Editing a minibinder against probable nicotinate-nucleotide adenylyltransferase

The target is a probable nicotinate-nucleotide adenylyltransferase from bacteria.

Target sequence: MRIGVYGGSFNPPHAGHALVAAWLRWTDRVDEVWLMPAFGHPFDKVNAPFDVRLALCEAVASSVGAWVKVCSVERDLPAPSYTIHTLDHLARAHPAHAFRLGVGADVLPETPKWRAWDRILADYDPIVVGRAGWPTPEGAVDFPGISSTEIRRRAAAGEPIDALVIAATRDRIQAIYGSGPESVT

Starting binder sequence: MRRPFTEEDIEEFLRILSEILERSEDIGDIISAIDKIFELKKEGDPEAVIEVARELLEEEKDSPFATQLRPFLTWLLMRLLGISEEEAIRFLNQ

This is the structural model for those sequences.
């Protein structure tokens, strides 16, 4: 199968991620979309814990369909996590699949500096996906007004997030980002 | 004559869907239902495409986005099946 690897912090995942996944599949770029939450330092206060973000991504995948999967592979790889090593690992583990990398418009200017970027281009044929607050390159897709930053801001302020997130994730997102000790900081 | 279904048509549809979903509780269910239409189109089953579209309209008839959903499914049937607007409206009403 053709697999689109959609990497990101997913802090939290949201409706925009689901819409981009649908775009990748309905435009016949991929057969499945694998959401791949970035693995970070255990004490990284910028992101919710990896297992929390993973569980939220699982809830998105369950709501959208069996063609969306969640990939926890970065937790199992040696630090530091290089995208080329992750993609090579996935390709070796799944020889029946062809992987393409989804790259957000917000990180696109930095990609020429990535380890083995020429190999990523040649072997994994990146797809540029839109990102709220960033210019959308030709051939990319964007859903303005849907961003993890805005969701975190609304949750912390007690503002509604319903229109920005998948319903199955709403109460958990509110609890993670809008209440308890973390919201006081 | 019908023009080919393009990536721009899918992008426009998804933008319209995102606007509807500001009024909806569950984008995931709508994406899932629409993906079933694309699966059935890939399998070459136009009658099933029409049936799933009718079912979605019926299920969402009381929803806040019902008035927007019918024009979008009409447009989608026209693009996926290569039928006229009049034919798509007729199929959705049956």
């Amino acid at each position: 199968m053709r697999i689109g690897v959609y990497g990101g912090s997913f802090n939290p995942p949201h409706a925009g991620h689901a819409l981009v996944a649908a775009w990748l599949r309905w435009t016949d770029r991929v057969d499945e979309v694998w959401l791949m939450p970035a693995f970070g330092h255990p004490f990284d206060k910028v992101n919710a814990p990896f297992d929390v973000r993973l569980a939220l991504c699982e809830a998105v995948a369950s709501s959208v369909g069996a063609w969306v999967k969640v990939c926890s592979v970065e937790r199992d790889l040696p630090a530091p996590s290089y995208t080329i090593h992750t993609l090579d690992h996935l390709a070796r583990a799944h020889p029946a699949h062809a992987f393409r990398l989804g790259v957000g418009a917000d990180v696109l200017p930095e990609t020429p500096k990535w380890r083995a970027w020429d190999r990523i281009l040649a072997d994994y044929d990146p797809i540029v996906v839109g990102r709220a607050g960033w210019p959308t390159p030709e051939g990319a897709v964007d859903f303005p007004g849907i961003s993890s930053t805005e969701i975190r801001r609304r949750a912390a302020a007690g503002e509604p997030i319903d229109a920005l997130v998948i319903a199955a994730t709403r109460d958990r997102i509110q609890a993670i980002y809008g209440s308890g000790p973390e919201s006081v900081t | 004559m019908r023009r080919p279904f393009t990536e721009e048509d899918i992008e426009e549809f998804l933008r319209i869907l995102s606007e509807i979903l500001e009024r909806s509780e569950d984008i995931g269910d709508i994406i899932s239902a629409i993906d079933k239409i694309f699966e059935l189109k890939k399998e070459g089953d136009p009658e099933a495409v029409i049936e799933v579209a009718r079912e979605l309209l019926e299920e969402e008839k009381d929803s806040p986005f019902a008035t927007q959903l019918r024009p979008f499914l009409t447009w989608l049937l026209m693009r996926l099946l290569g039928i006229s607007e009049e034919e798509a409206i007729r199929f959705l009403n049956q």

All structures here, and all verdicts on whether an edit strengthens, weakens or preserves binding, are computed rather than measured.

The first candidate makes the binder edits Asp26Gln, Asp35Glu and Glu39Lys. In the starting design, our running best, loop residue Asp26 rests on target Ala167. On helix 2, Asp35 hydrogen-bonds to target Trp26 and Trp67, and both it and Glu39 form salt bridges with target Arg25. Of the two designs, the better predicted binder is the running best, by far. The variant has no reliable placement on the target. Lengthening one acid and reversing the other's charge plausibly upsets the network around target Arg25, though the loop edit may contribute.

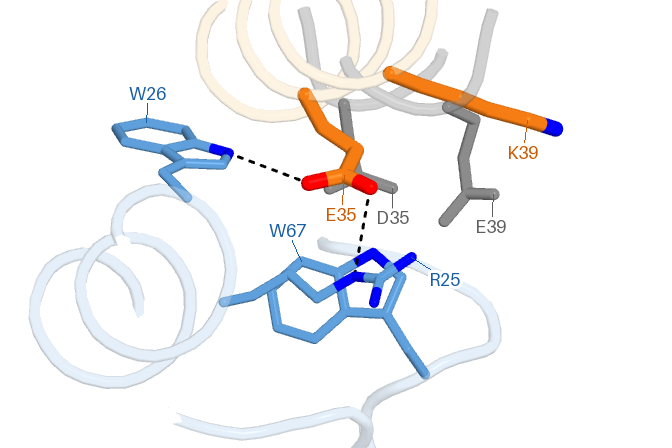
Asp35Glu and Glu39Lys, with old side chains in gray, new ones in orange, and target Arg25, Trp26 and Trp67 in blue. The close-ups each come from a single predicted structure, whose polar contacts are dashed; some don't hold up in repeat predictions, and the text doesn't count them.

Next come Ser18Gly, Glu25Asp and Lys42Phe. Ser18 grazes target Leu19 and Phe143, Glu25 just reaches target Ala167, and Lys42 sits near the like charge of target Arg2. The variant complex is predicted to bind about as tightly as the running best, so the edits are dropped. Gly18 remains marginal, and Phe42 finds no steady partner. Asp25 gains a backbone hydrogen bond to target Ala167 and a salt bridge with target Arg170, but its approach to the target's negative Asp162 may offset them.

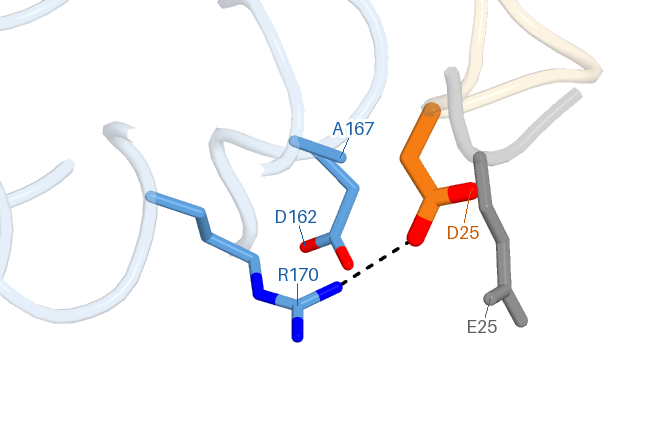
Glu25Asp beside target Asp162, Ala167 and Arg170.

The third candidate combines Leu14Phe, Asp35Tyr and Phe38Tyr. Leu14, on helix 1, lies against target Trp23, Trp26 and Phe143. Asp35 holds its polar network, and Phe38 leans on target Trp26. With these edits, the binder is expected to grip the target far worse. No dependable complex emerges, so I can only infer that the added bulk crowds the tryptophans, or that the missing carboxylate at position 35 is costly.

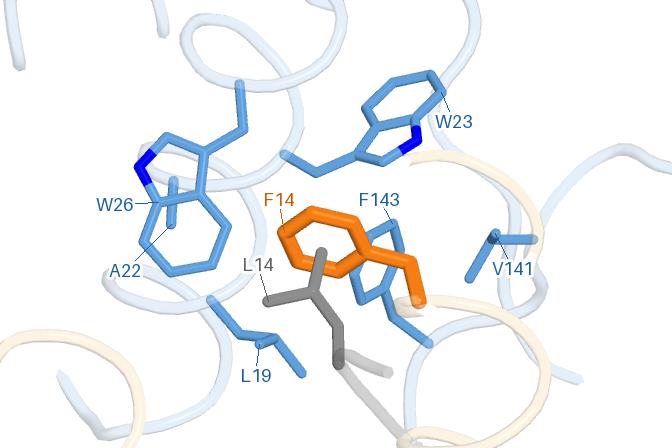
Leu14Phe among target Leu19, Trp23, Trp26, Val141 and Phe143.

Glu25Asp and Lys42Phe now appear with Ile27Pro. Ile27, at the start of helix 2, touches target Ala15 and Ile166, while Glu25 and Lys42 lie near target Ala167 and Arg2, respectively. Predicted affinity for the target improves, and all three edits enter the running best. Pro27 sits against target Ala15 and Ala163, the Asp25 backbone hydrogen-bonds to target Arg170, and Phe42 now reaches target Trp26. Proline suits the first turn of a helix and may steady this corner. It is not isolated, however, since the second candidate also carries Ser18Gly.

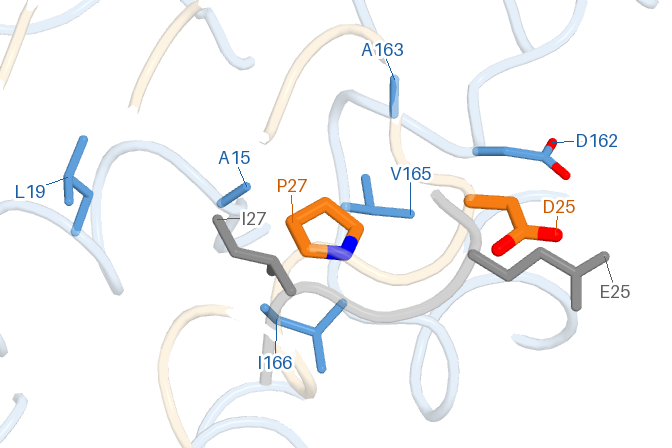
Ile27Pro and Glu25Asp near target Ala15, Asp162, Ala163 and Ile166.

On that background come Leu14Ile, Ile31Phe and Phe42Arg. Leu14 now contacts target Trp23, Val141 and Phe143, Ile31 fits against target Ala18, Leu19 and Trp26, and Phe42 shares that same Trp26. Between running best and variant, the prediction strongly favors the running best. Ile14 loses target Val141, and Phe31 gives up target Leu19 while reaching Ala22 and Val64. Arg42 trades an aromatic contact for a place beside the target's positive Arg25. Repulsion there and an oversized ring at 31 are both plausible causes.

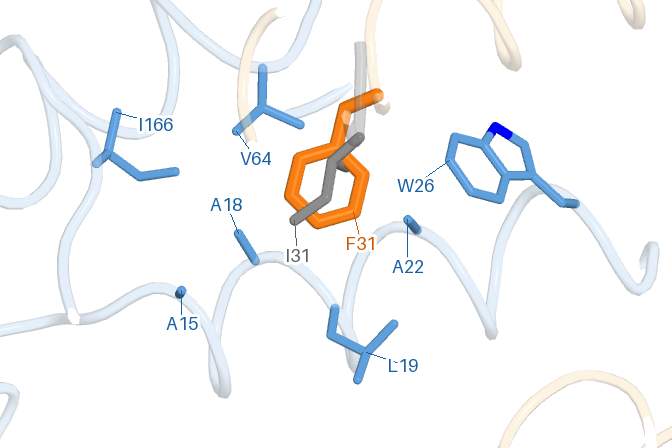
Ile31Phe facing target Ala18, Leu19, Ala22, Trp26 and Val64.

The sixth candidate carries Arg2Lys, Leu14Ile and Ile34Val. The binder's Arg2 touches target Asp28, close to the target's own Arg2. Leu14 occupies its hydrophobic patch, and Ile34 meets target Trp26. So edited, the binder is modelled to grip about the same, and the running best stays. Lys2 makes no lasting contact, Ile14 keeps the patch and adds target Leu19, and Val34 still reaches the tryptophan. Positions 14 and 34 apparently tolerate modest aliphatic reshaping.

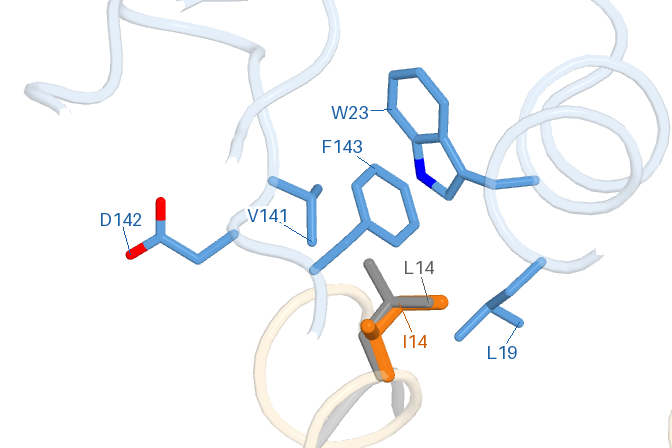
Leu14Ile against target Leu19, Trp23, Val141 and Phe143.

Then we have Leu14His, Glu22Ile, Asp35Asn and Phe38Val. Glu22 only brushes target Ala163, whereas Leu14 sits in the patch around target Trp23, Asp35 pairs with target Arg25, and Phe38 covers target Trp26. Computed affinity worsens sharply, and the binder cannot be placed with confidence. Histidine brings polarity to a greasy site, asparagine cannot form a salt bridge, and valine offers less surface than phenylalanine. Any of these could be responsible.

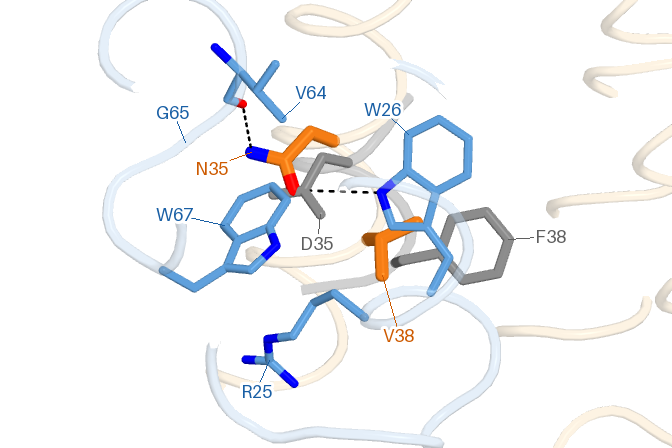
Asp35Asn and Phe38Val beside target Arg25, Trp26 and Trp67.

The eighth candidate brings Arg3Gln, Glu11Arg, Leu17Tyr and Ile31Tyr. Arg3 hydrogen-bonds to the backbone of target Thr27, and Glu11 skims target Val141. Leu17 and Ile31 both contact target Leu19 and Trp26, from different helices. Of the two designs, the running best is much the better predicted binder. The variant's binding mode is unresolved, but I suspect that two large, hydroxyl-bearing rings fit poorly where the helices meet the target.

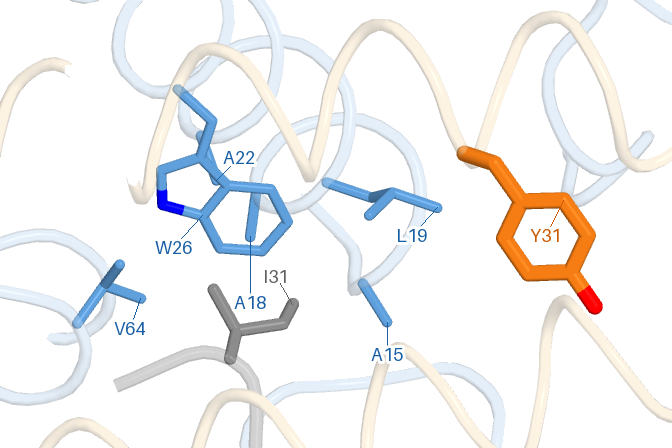
Ile31Tyr, with the variant laid onto the earlier design's pose, near target Ala18, Leu19, Ala22 and Trp26.

Another candidate joins Ile31Tyr to Asp25Glu and Pro71Leu. Ile31 faces target Ala18, Leu19 and Trp26, the Asp25 backbone bonds to target Arg170, and Pro71, in helix 4, has no regular target contact. This complex is predicted to bind far less tightly than the running best, again without a trustworthy structure. Each candidate with an aromatic residue at 31 fares badly, which suggests a size limit, although none tests that edit alone.

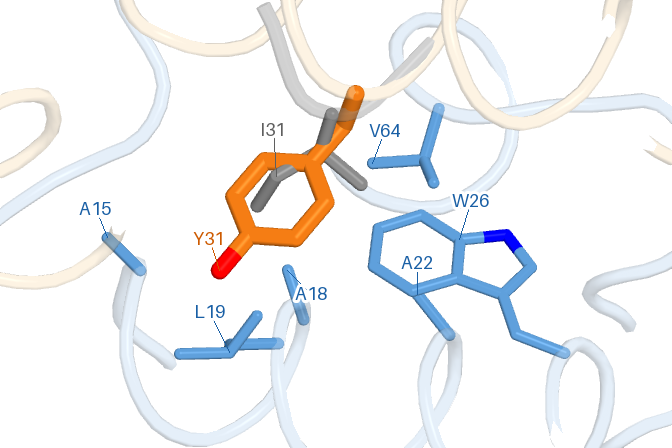
Ile31Tyr, with the variant superposed on the earlier design's pose, among target Ala15, Ala18, Leu19, Trp26 and Val64.

Ser18Lys, Leu21Tyr and Glu22Lys all fall on helix 1, where Ser18 touches target Pro144, Leu21 rests on target Leu19, and Glu22 grazes target Ala163. With these edits, the binder's predicted grip is far worse. There is no convincing bound arrangement to inspect. Larger side chains at 18 and 21 may hold the helix off the target, and the added positive charge could also matter.

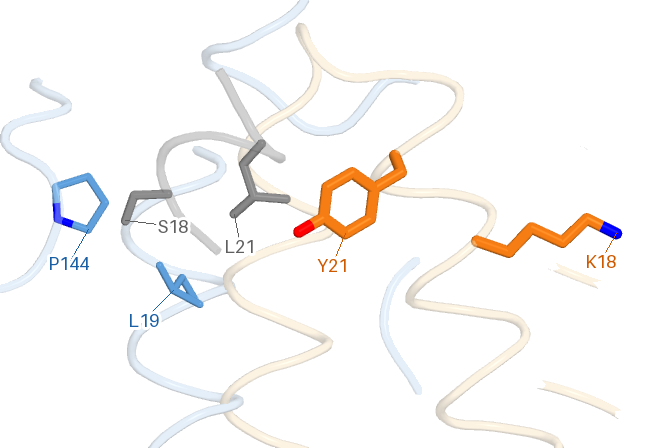
Leu21Tyr and Ser18Lys, with the variant overlaid on the earlier design's pose, beside target Leu19 and Pro144.

The eleventh candidate has Ile10Met, Asp26Ala, Ile31Leu and Phe38Trp. Ile10 contacts target Trp23 and Val141, Asp26 hydrogen-bonds to the backbone of target Ala167, and Ile31 and Phe38 both touch target Trp26. Modelled affinity falls steeply, and the docking is too uncertain to read. Alanine has no side-chain hydrogen bond to offer and tryptophan may be too large at 38, but the four effects cannot be separated.

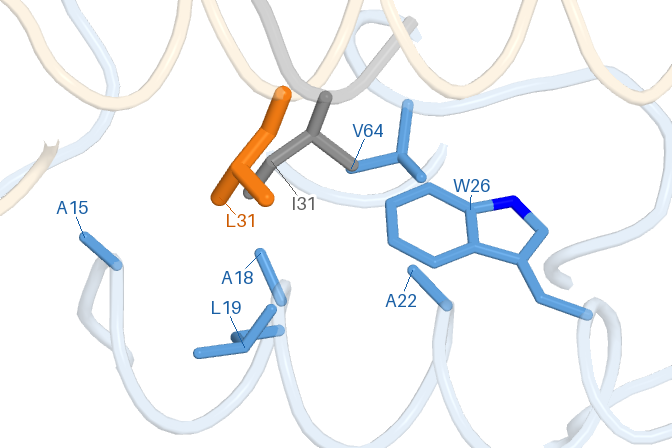
Ile31Leu opposite target Ala18, Leu19, Ala22 and Trp26.

Next are Ile10Glu, Leu14Ile, Ile31Leu and Lys36Arg. Ile10 and Leu14 share target Trp23 and Val141, Ile31 meets target Ala18, Leu19 and Trp26, and Lys36 has no consistent partner on the target. Of the running best and this variant, the better predicted binder is the variant, and all four edits carry forward. Glu10 lies against target Thr27 and forms a salt bridge with target Arg29, which lost its pairing with binder Glu7 in the fourth candidate. Ile14 adds target Leu19, Leu31 keeps target Ala18 and Leu19, and Arg36 stays unengaged. The salt bridge is an attractive explanation, though not an isolated one. Leucine is evidently acceptable at 31 in this company.

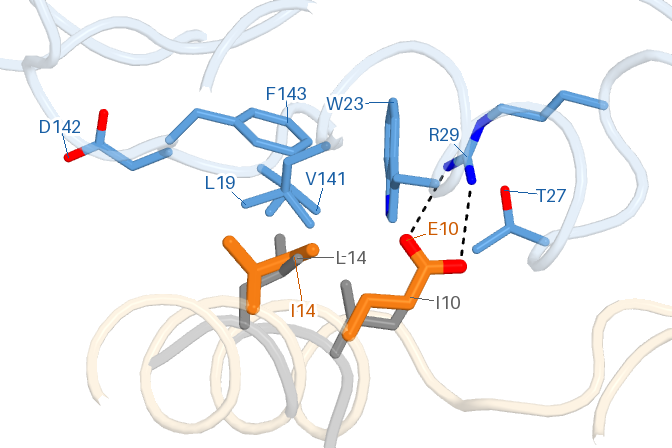
Leu14Ile and Ile10Glu with target Leu19, Trp23, Thr27, Arg29, Val141 and Phe143.

This running best then receives Arg3Tyr, Asp25Ser and Asp26Tyr, all in loops. Arg3 lies along target Arg29 despite their like charges, Asp25 lightly touches target Asp162 and Ala167, and Asp26 rests on that alanine. The resulting complex is expected to bind much less tightly than the running best. Tyr3 and Ser25 only graze the target, Tyr26 has no stable contact, and binder Pro4 loses its hold on target Thr27. Any relief from repulsion seems outweighed by looser loop contacts.

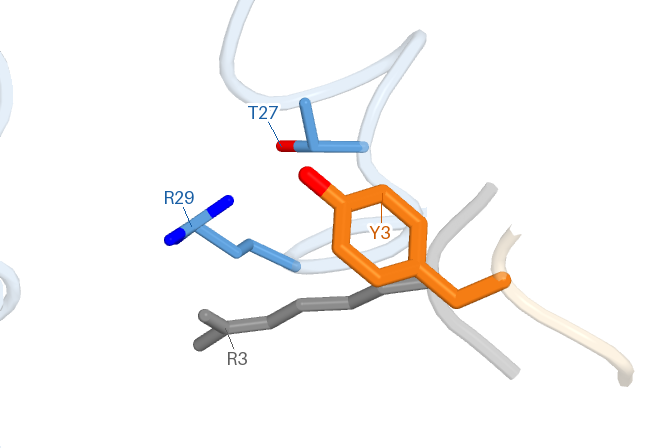
Arg3Tyr near target Thr27 and Arg29.

The fourteenth candidate combines Arg2Lys, Ile34Val, Phe38Val and Gly82Lys. Binder Arg2 brushes target Asp28, Ile34 and Phe38 press on target Trp26, and loop residue Gly82 makes no steady target contact. With these edits, the binder is predicted to grip worse. The lysines add no contacts, and both valines still touch the tryptophan, but binder Phe42 no longer does. Since Arg2Lys and Ile34Val are tolerated in the sixth candidate, I suspect thinner packing from Phe38Val, perhaps compounded by Val34, without excluding Gly82Lys.

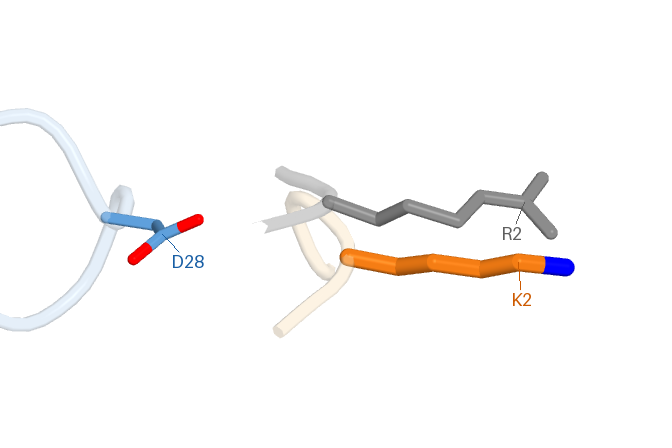
The binder's Arg2Lys beside target Asp28.

Now take Ser18Ile, Asp26Glu and Phe42Met, whose original residues contact target Pro144, Ala167 and Trp26, respectively. Predicted affinity for the target worsens. Ile18 adds target Leu19, Glu26 swaps its alanine contact for a salt bridge with target Arg170, and Met42 lies on target Arg25 instead of the tryptophan. Binder Pro4 and Glu11 also lose target Thr27 and Val141, so the new contacts may come at the expense of the overall fit.

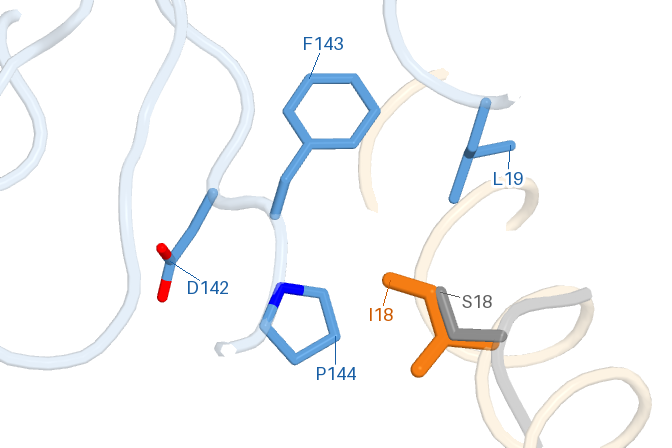
Ser18Ile near target Leu19, Asp142, Phe143 and Pro144.

The overall best is the twelfth candidate, which has a confidently modelled interface and is predicted to bind far better than the start. It carries Ile10Glu, Leu14Ile, Glu25Asp, Ile27Pro, Ile31Leu, Lys36Arg and Lys42Phe.

Its sequence: MRRPFTEEDEEEFIRILSEILERSDDPGDILSAIDRIFELKFEGDPEAVIEVARELLEEEKDSPFATQLRPFLTWLLMRLLGISEEEAIRFLNQ

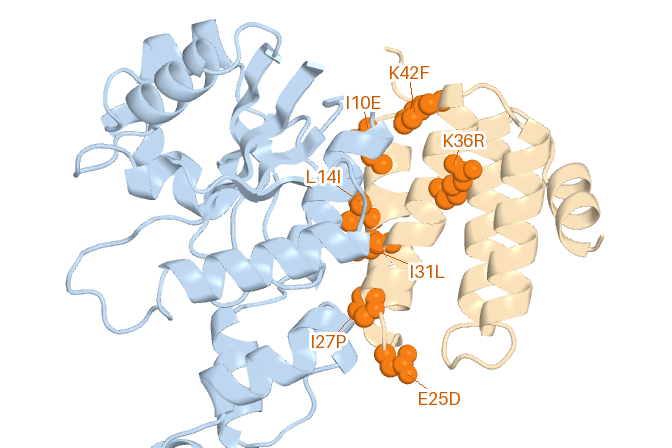
The whole final complex, with the target pale blue, the binder pale orange, and side chains that differ from the start as orange spheres.

The predictions favor a binder that covers target Trp26 and Leu19 with hydrophobic side chains from two helices. Binder Phe13, Leu17, Ile34, Phe38 and Phe42 gather on the tryptophan, while Ile14, Leu17, Leu21 and Leu31 meet the leucine. Positions 14 and 31 suit leucine or isoleucine, and proline fits at 27 against the target's alanines. Around this core, the favored pattern has Asp35 linking target Arg25, Trp26 and Trp67, Glu10 pairing with target Arg29, and Asp26 resting on target Ala167.

Because the edits always come in groups, the cautions are inferences. The predictions disfavor candidates that put rings at binder positions 14 or 31, replace Asp26 or Asp35 even with glutamate, resize Phe38, or add positive charge beside target Arg25. They reward aliphatic residues in the close-fitting sites, phenylalanines against target Trp26, and acids facing target Arg25 and Arg29.